How can an antibody grip a surface where exposed hydrophobic side chains lie among lysines, arginines and small polar groups? It must cover the oily patches without leaving a buried charge unpartnered. Here an antibody Fv faces that problem on the ribonuclease P protein component from Magnetococcales. All structures and binding effects below are computed, not measured.

Target sequence: MQRDASFPRSSRILDGAEFKLVTSSGRKLGGRFFLLFARQVPLERSRLGITVSRKVGNAVVRNRIKRHLREFFRRQRPLLQRGYDWVVIARPQAGGAVAAGLQQDLVKLFAGFVHRD

Starting design: VH: QVQLKESGPGLVAPSQSLSITCTVSGFSLSDSVLHWVRQPPGKGLEWLGVIWIDGSAYYNSALMSRVSISKDNSKSQVFLKMKSLQTDDTAMYYCARFFAYDPDEDEDTSYWGQGTSVTVSS VL: QAVVTQESALTTSPGETVTLTCRSSTGDDQYPLDANWVQEKPDHLFTGLIGGMNDRAPGVPARFSGSLIGDKAALTITGAQTEDEAIYFCALEYGNVWVFGGGTKLTVL

Binder residues are marked HC (heavy chain) or LC (light chain), and unmarked residues belong to the target. Numbering is sequential along each chain, not by an antibody scheme.

## Variant 1

Do HC Y101A, HC P103D and LC G95Y make the starting design a weaker binder?

Prediction: Yes, far weaker. In CDR-H3, HC Y101 originally rests on L35 and F37, and HC P103 on T51. The variant cannot be placed reliably. Removing an aromatic ring from a hydrophobic patch is a plausible cause, though not isolated.

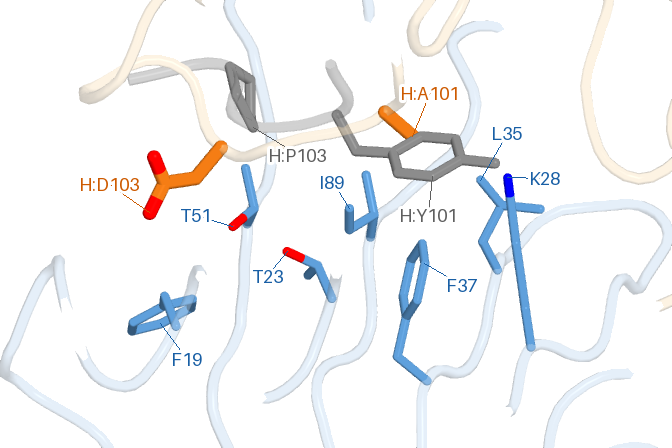
HC Y101A and HC P103D near L35, F37 and T51, with old side chains gray, new ones orange and target residues blue. Here and below, any dashes link polar atoms that lie close in one sampled model; some don't hold up in repeat predictions, and the text doesn't count them.

## Variant 2

Judge the variant with HC V33I, HC D102E and LC M53L: does binding drop?

Prediction: Yes, it drops. HC I33 still meets S24, and HC E102 gains a salt bridge to K20. In CDR-L2, LC L53 keeps the contact with I89 but loses a backbone hydrogen bond to K55. An added charge pair does not guarantee a net gain.

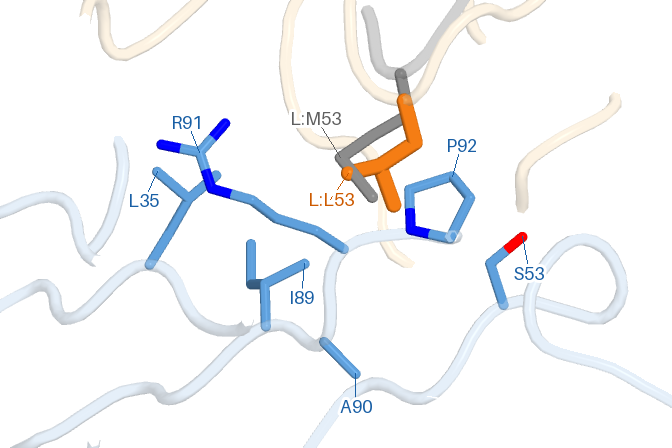
LC M53L beside S53, I89 and R91.

## Variant 3

How does binding with LC D29I, LC L33F and LC N96G compare with the start?

Prediction: It is far weaker. In CDR-L1, LC L33 nestles among K28, L29, G30, L35 and F37, while the other two positions only graze the target. No dependable binding mode emerges after mutation, perhaps because the rigid phenylalanine fits poorly.

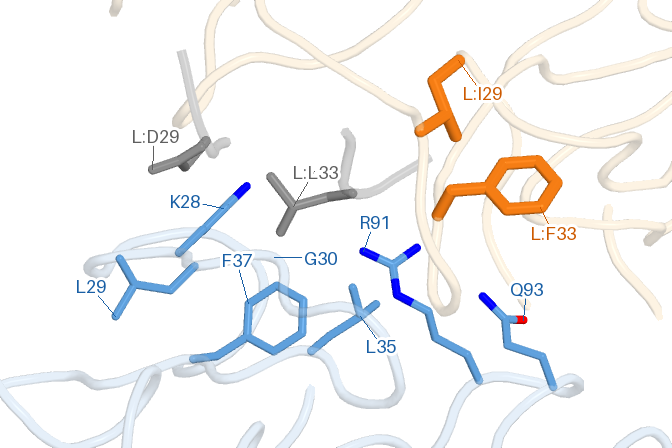
LC L33F and LC D29I, overlaid on the earlier pose, near L29, L35 and F37.

## Variant 4

Do HC D102G, LC L33V, LC N54D and LC G95N raise binding?

Prediction: They do, and this becomes the working design. LC D54 turns a glancing contact with K55 into a salt bridge, while the smaller LC V33 retains all of leucine's partners except G30. HC G102 and LC N95 only brush the target, but HC Y101 gains packing and a backbone hydrogen bond with T23. Charge pairing and a more flexible CDR-H3 may both contribute.

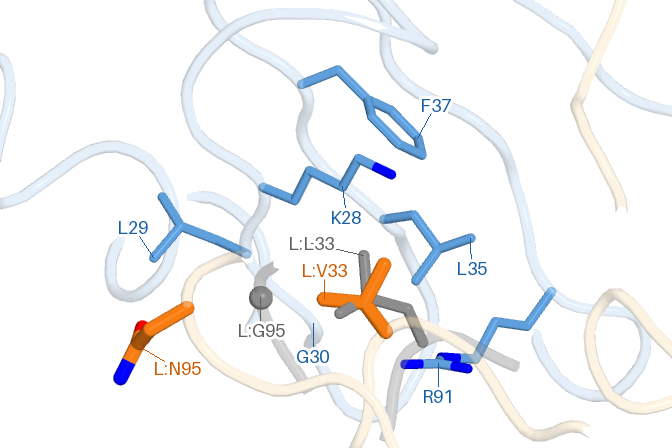
LC L33V and LC G95N around K28, L35 and F37.

## Variant 5

Does HC V33S make the working design a weaker binder?

Prediction: No, a stronger one, and the mutation is kept. This CDR-H1 valine leans on S24, whereas serine has no lasting target contact. In neighboring CDR-H2, however, HC D54 and HC Y58 gain hydrogen bonds to S25. The smaller side chain may let that loop settle against the target helix.

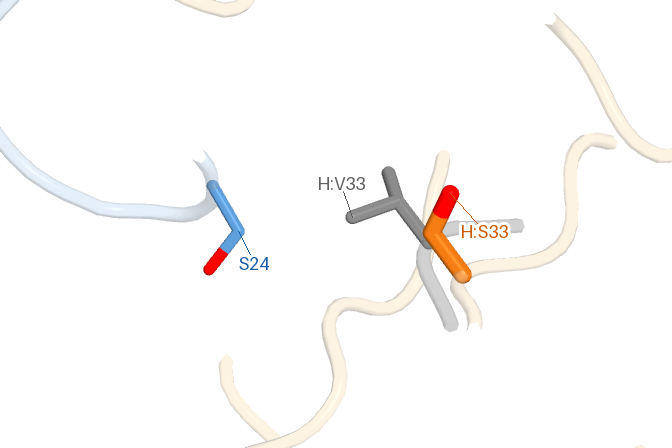
HC V33S beside S24.

## Variant 6

Consider HC W52L, HC Y58L, HC G102W and LC E93Y: does binding drop?

Prediction: Yes, steeply, and no convincing complex forms. The mutations remove the aromatics covering S24 and S25, add bulk to CDR-H3 and erase the salt bridge from LC E93 in CDR-L3 to K28. Any of these could be responsible.

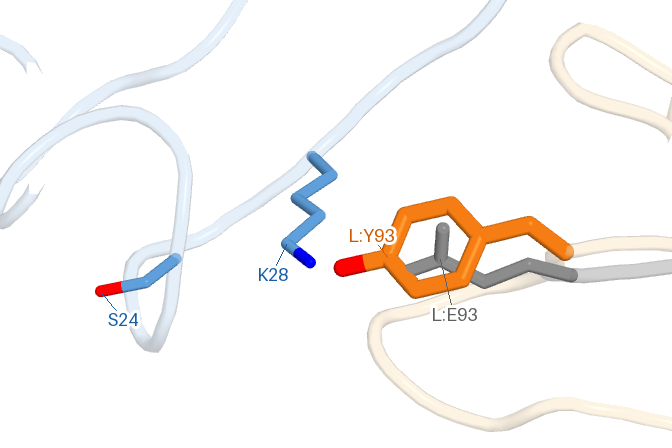
LC E93Y, overlaid on the earlier pose, near S24 and K28.

## Variant 7

How does the variant with HC W52N, LC D29V and LC D54N compare with the working design?

Prediction: It binds about as well, and is not adopted. HC N52 keeps S25 but releases S24, and LC V29 loses a backbone hydrogen bond to K108. LC N54 replaces the K55 salt bridge with a hydrogen bond. These contacts appear negotiable, unless opposing effects cancel.

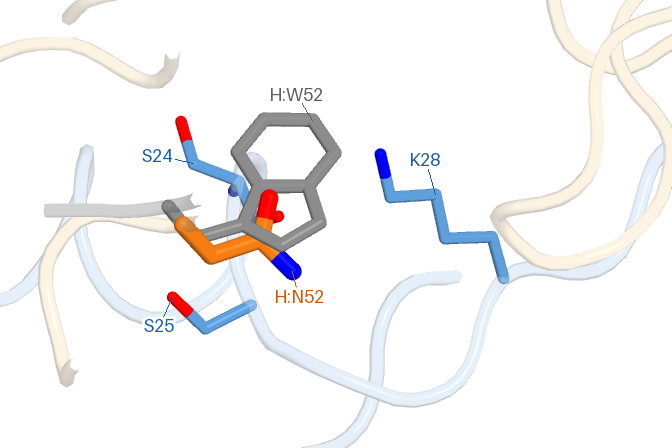
HC W52N near S24, S25 and K28.

## Variant 8

Does LC V33W raise binding?

Prediction: It doesn't; it lowers it. Valine touches K28, L29, L35 and F37, but tryptophan retains only K28. Its double ring is probably too large to sit against the hydrophobic face of these strands.

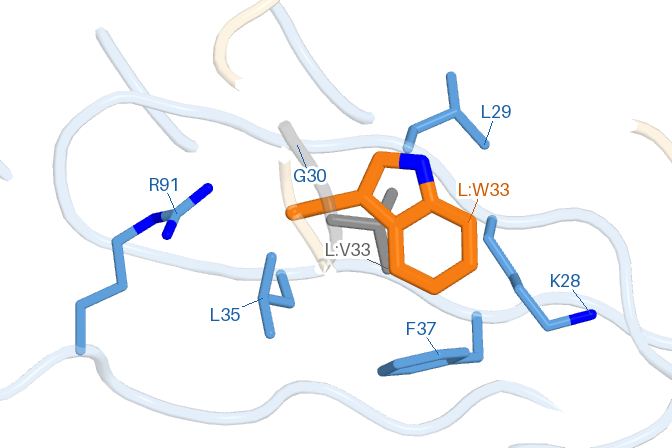
LC V33W among K28, L29, L35 and F37.

## Variant 9

Do HC Y101L, HC G102N and LC P32I weaken the binder?

Prediction: Yes, it is weaker. HC L101 still covers L35 and F37 but loses tyrosine's contacts with T23 and I89. HC N102 scarcely reaches the target, and LC I32 preserves the backbone hydrogen bond to R91. Hydrophobicity alone may not replace tyrosine's reach.

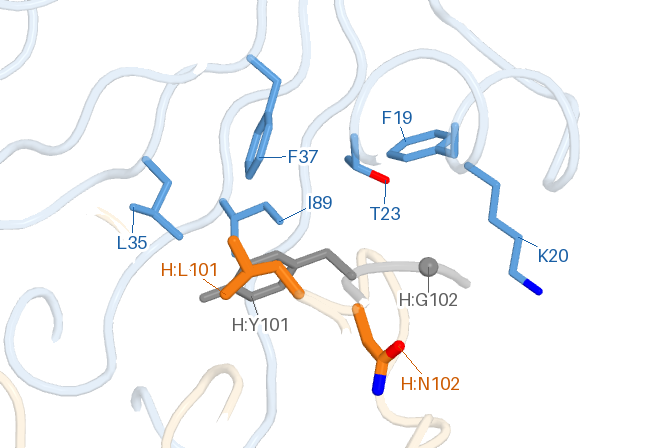
HC Y101L and HC G102N near T23, L35, F37 and I89.

## Variant 10

Judge HC I53D, HC P103M, LC D55Y and LC N95Y together: does binding drop?

Prediction: Yes, sharply. HC D53 gives up isoleucine's packing against K20 and L21. LC Y55 loses a salt bridge to K55, and LC Y95 a hydrogen bond to the K28 backbone. HC M103 adds a contact with L14, but the losses apparently dominate.

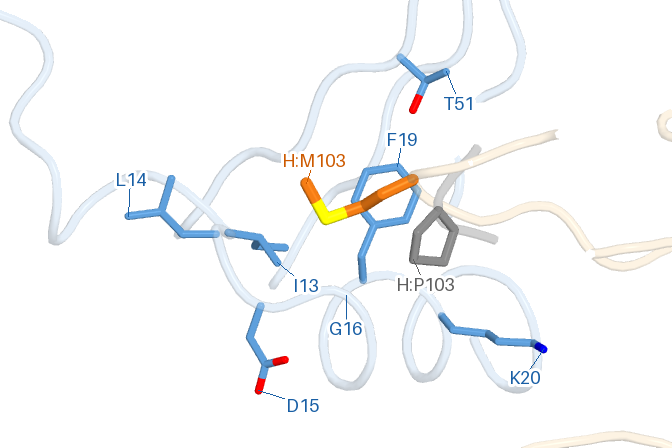
HC P103M beside L14, G16 and F19.

## Variant 11

How does binding with HC I53V, HC P103W, LC Y31D and LC N96L compare with the working design?

Prediction: It is far weaker, with no trustworthy pose. Beforehand, LC Y31 lies against G31 and R32, and LC N96 hydrogen-bonds to S25, G26 and K28. Losing that ring and amide could be costly, as could reshaping the two HC contacts with the target helix.

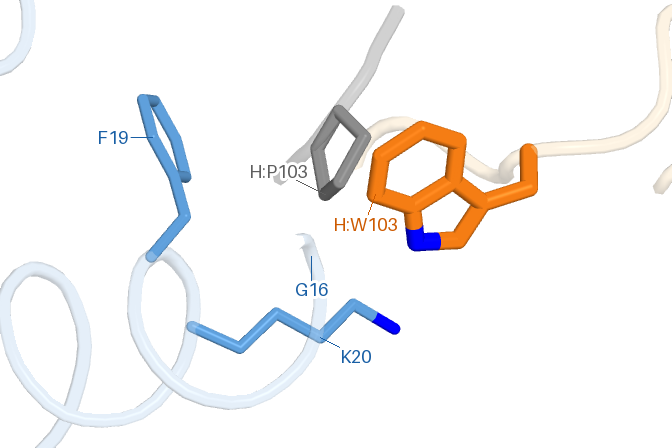
HC P103W, overlaid on the earlier pose, near G16, F19 and K20.

## Variant 12

Do HC W52Y, HC G102W and LC V33F raise binding?

Prediction: They don't; they lower it greatly. HC Y52 adds K28 to its partners, LC F33 adds G30, and HC W102 merely skims T23 and S24. Hydrogen bonds to S25 disappear, but they also do in milder setbacks, so the contacts do not explain the size of this drop.

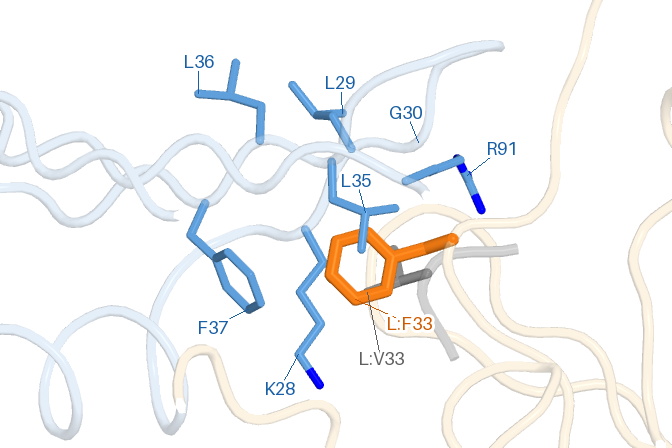
LC V33F near K28, G30, L35 and F37.

## Variant 13

Do HC W52N, HC P103M and LC N96H make this a weaker binder?

Prediction: No, a stronger one, and all three join the working design. HC M103 keeps proline's contacts with G16 and F19 and extends to L14 and D15, as a long, flexible side chain can. HC N52 stays on S25. LC H96 retains packing against S25 and K28 and the hydrogen bond to the G26 backbone. Methionine's reach may help, but it also appears in variant 10, so context matters.

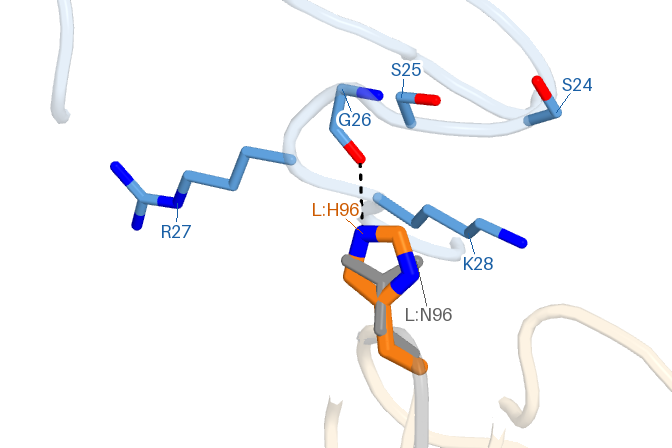
LC N96H beside S25, G26 and K28.

## Variant 14

Consider HC D54G, HC D108E and LC Y31R: does binding drop?

Prediction: Yes, it drops. HC G54 loses its packing against S25, while HC E108 maintains a salt bridge to K20. LC R31 still meets G31 and R32 but brings a positive charge close to the latter, a likely source of repulsion.

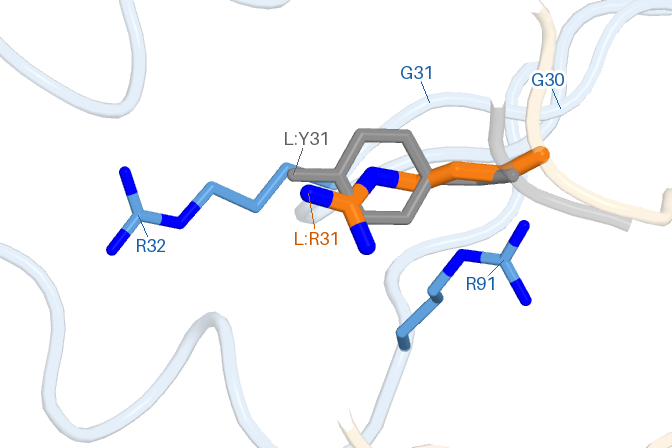
LC Y31R near G31 and R32.

## What the target wants

The best design is variant 13, which also carries the mutations of variants 4 and 5. It is predicted to bind far more tightly than the start, with a confidently modelled interface.

Final design: VH: QVQLKESGPGLVAPSQSLSITCTVSGFSLSDSSLHWVRQPPGKGLEWLGVINIDGSAYYNSALMSRVSISKDNSKSQVFLKMKSLQTDDTAMYYCARFFAYGMDEDEDTSYWGQGTSVTVSS VL: QAVVTQESALTTSPGETVTLTCRSSTGDDQYPVDANWVQEKPDHLFTGLIGGMDDRAPGVPARFSGSLIGDKAALTITGAQTEDEAIYFCALEYNHVWVFGGGTKLTVL

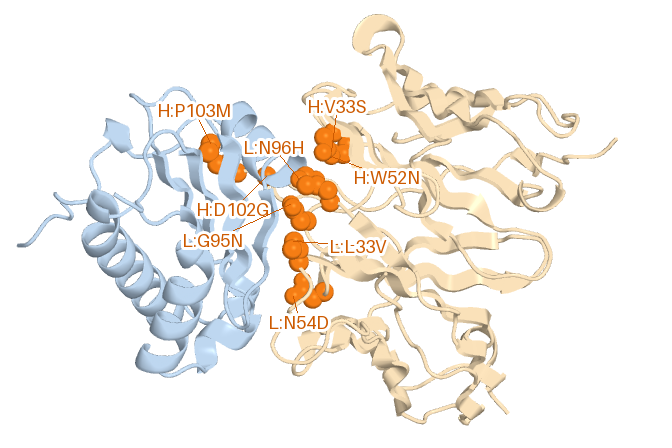
The final complex, with the target pale blue, the binder pale orange and side chains that differ from the start as orange spheres.

The predictions favor a closely fitted hydrophobic center, with tyrosine at HC 101 and compact valine at LC 33 sharing L35 and F37. HC I53 and HC M103 extend the packing along the target helix and its preceding loop, while LC Y31 covers G31 and R32. At HC 33, small, polar serine is preferred to valine, the only gain isolated by a single mutation.

Around that center, the favored design pairs acids with the target's positive charges: LC E93 with K28, LC D54 and LC D55 with K55, HC D108 with K20, and HC E105 with R54. Polar side chains at LC 95 and LC 96 bond to exposed target backbone.

The predictions argue against large aromatics at LC 33. Less certainly, because these mutations come in groups, they also discourage tryptophan at HC 102, losing the ring at HC 101, replacing salt-bridging acids with tyrosine, and placing a positive charge beside R32.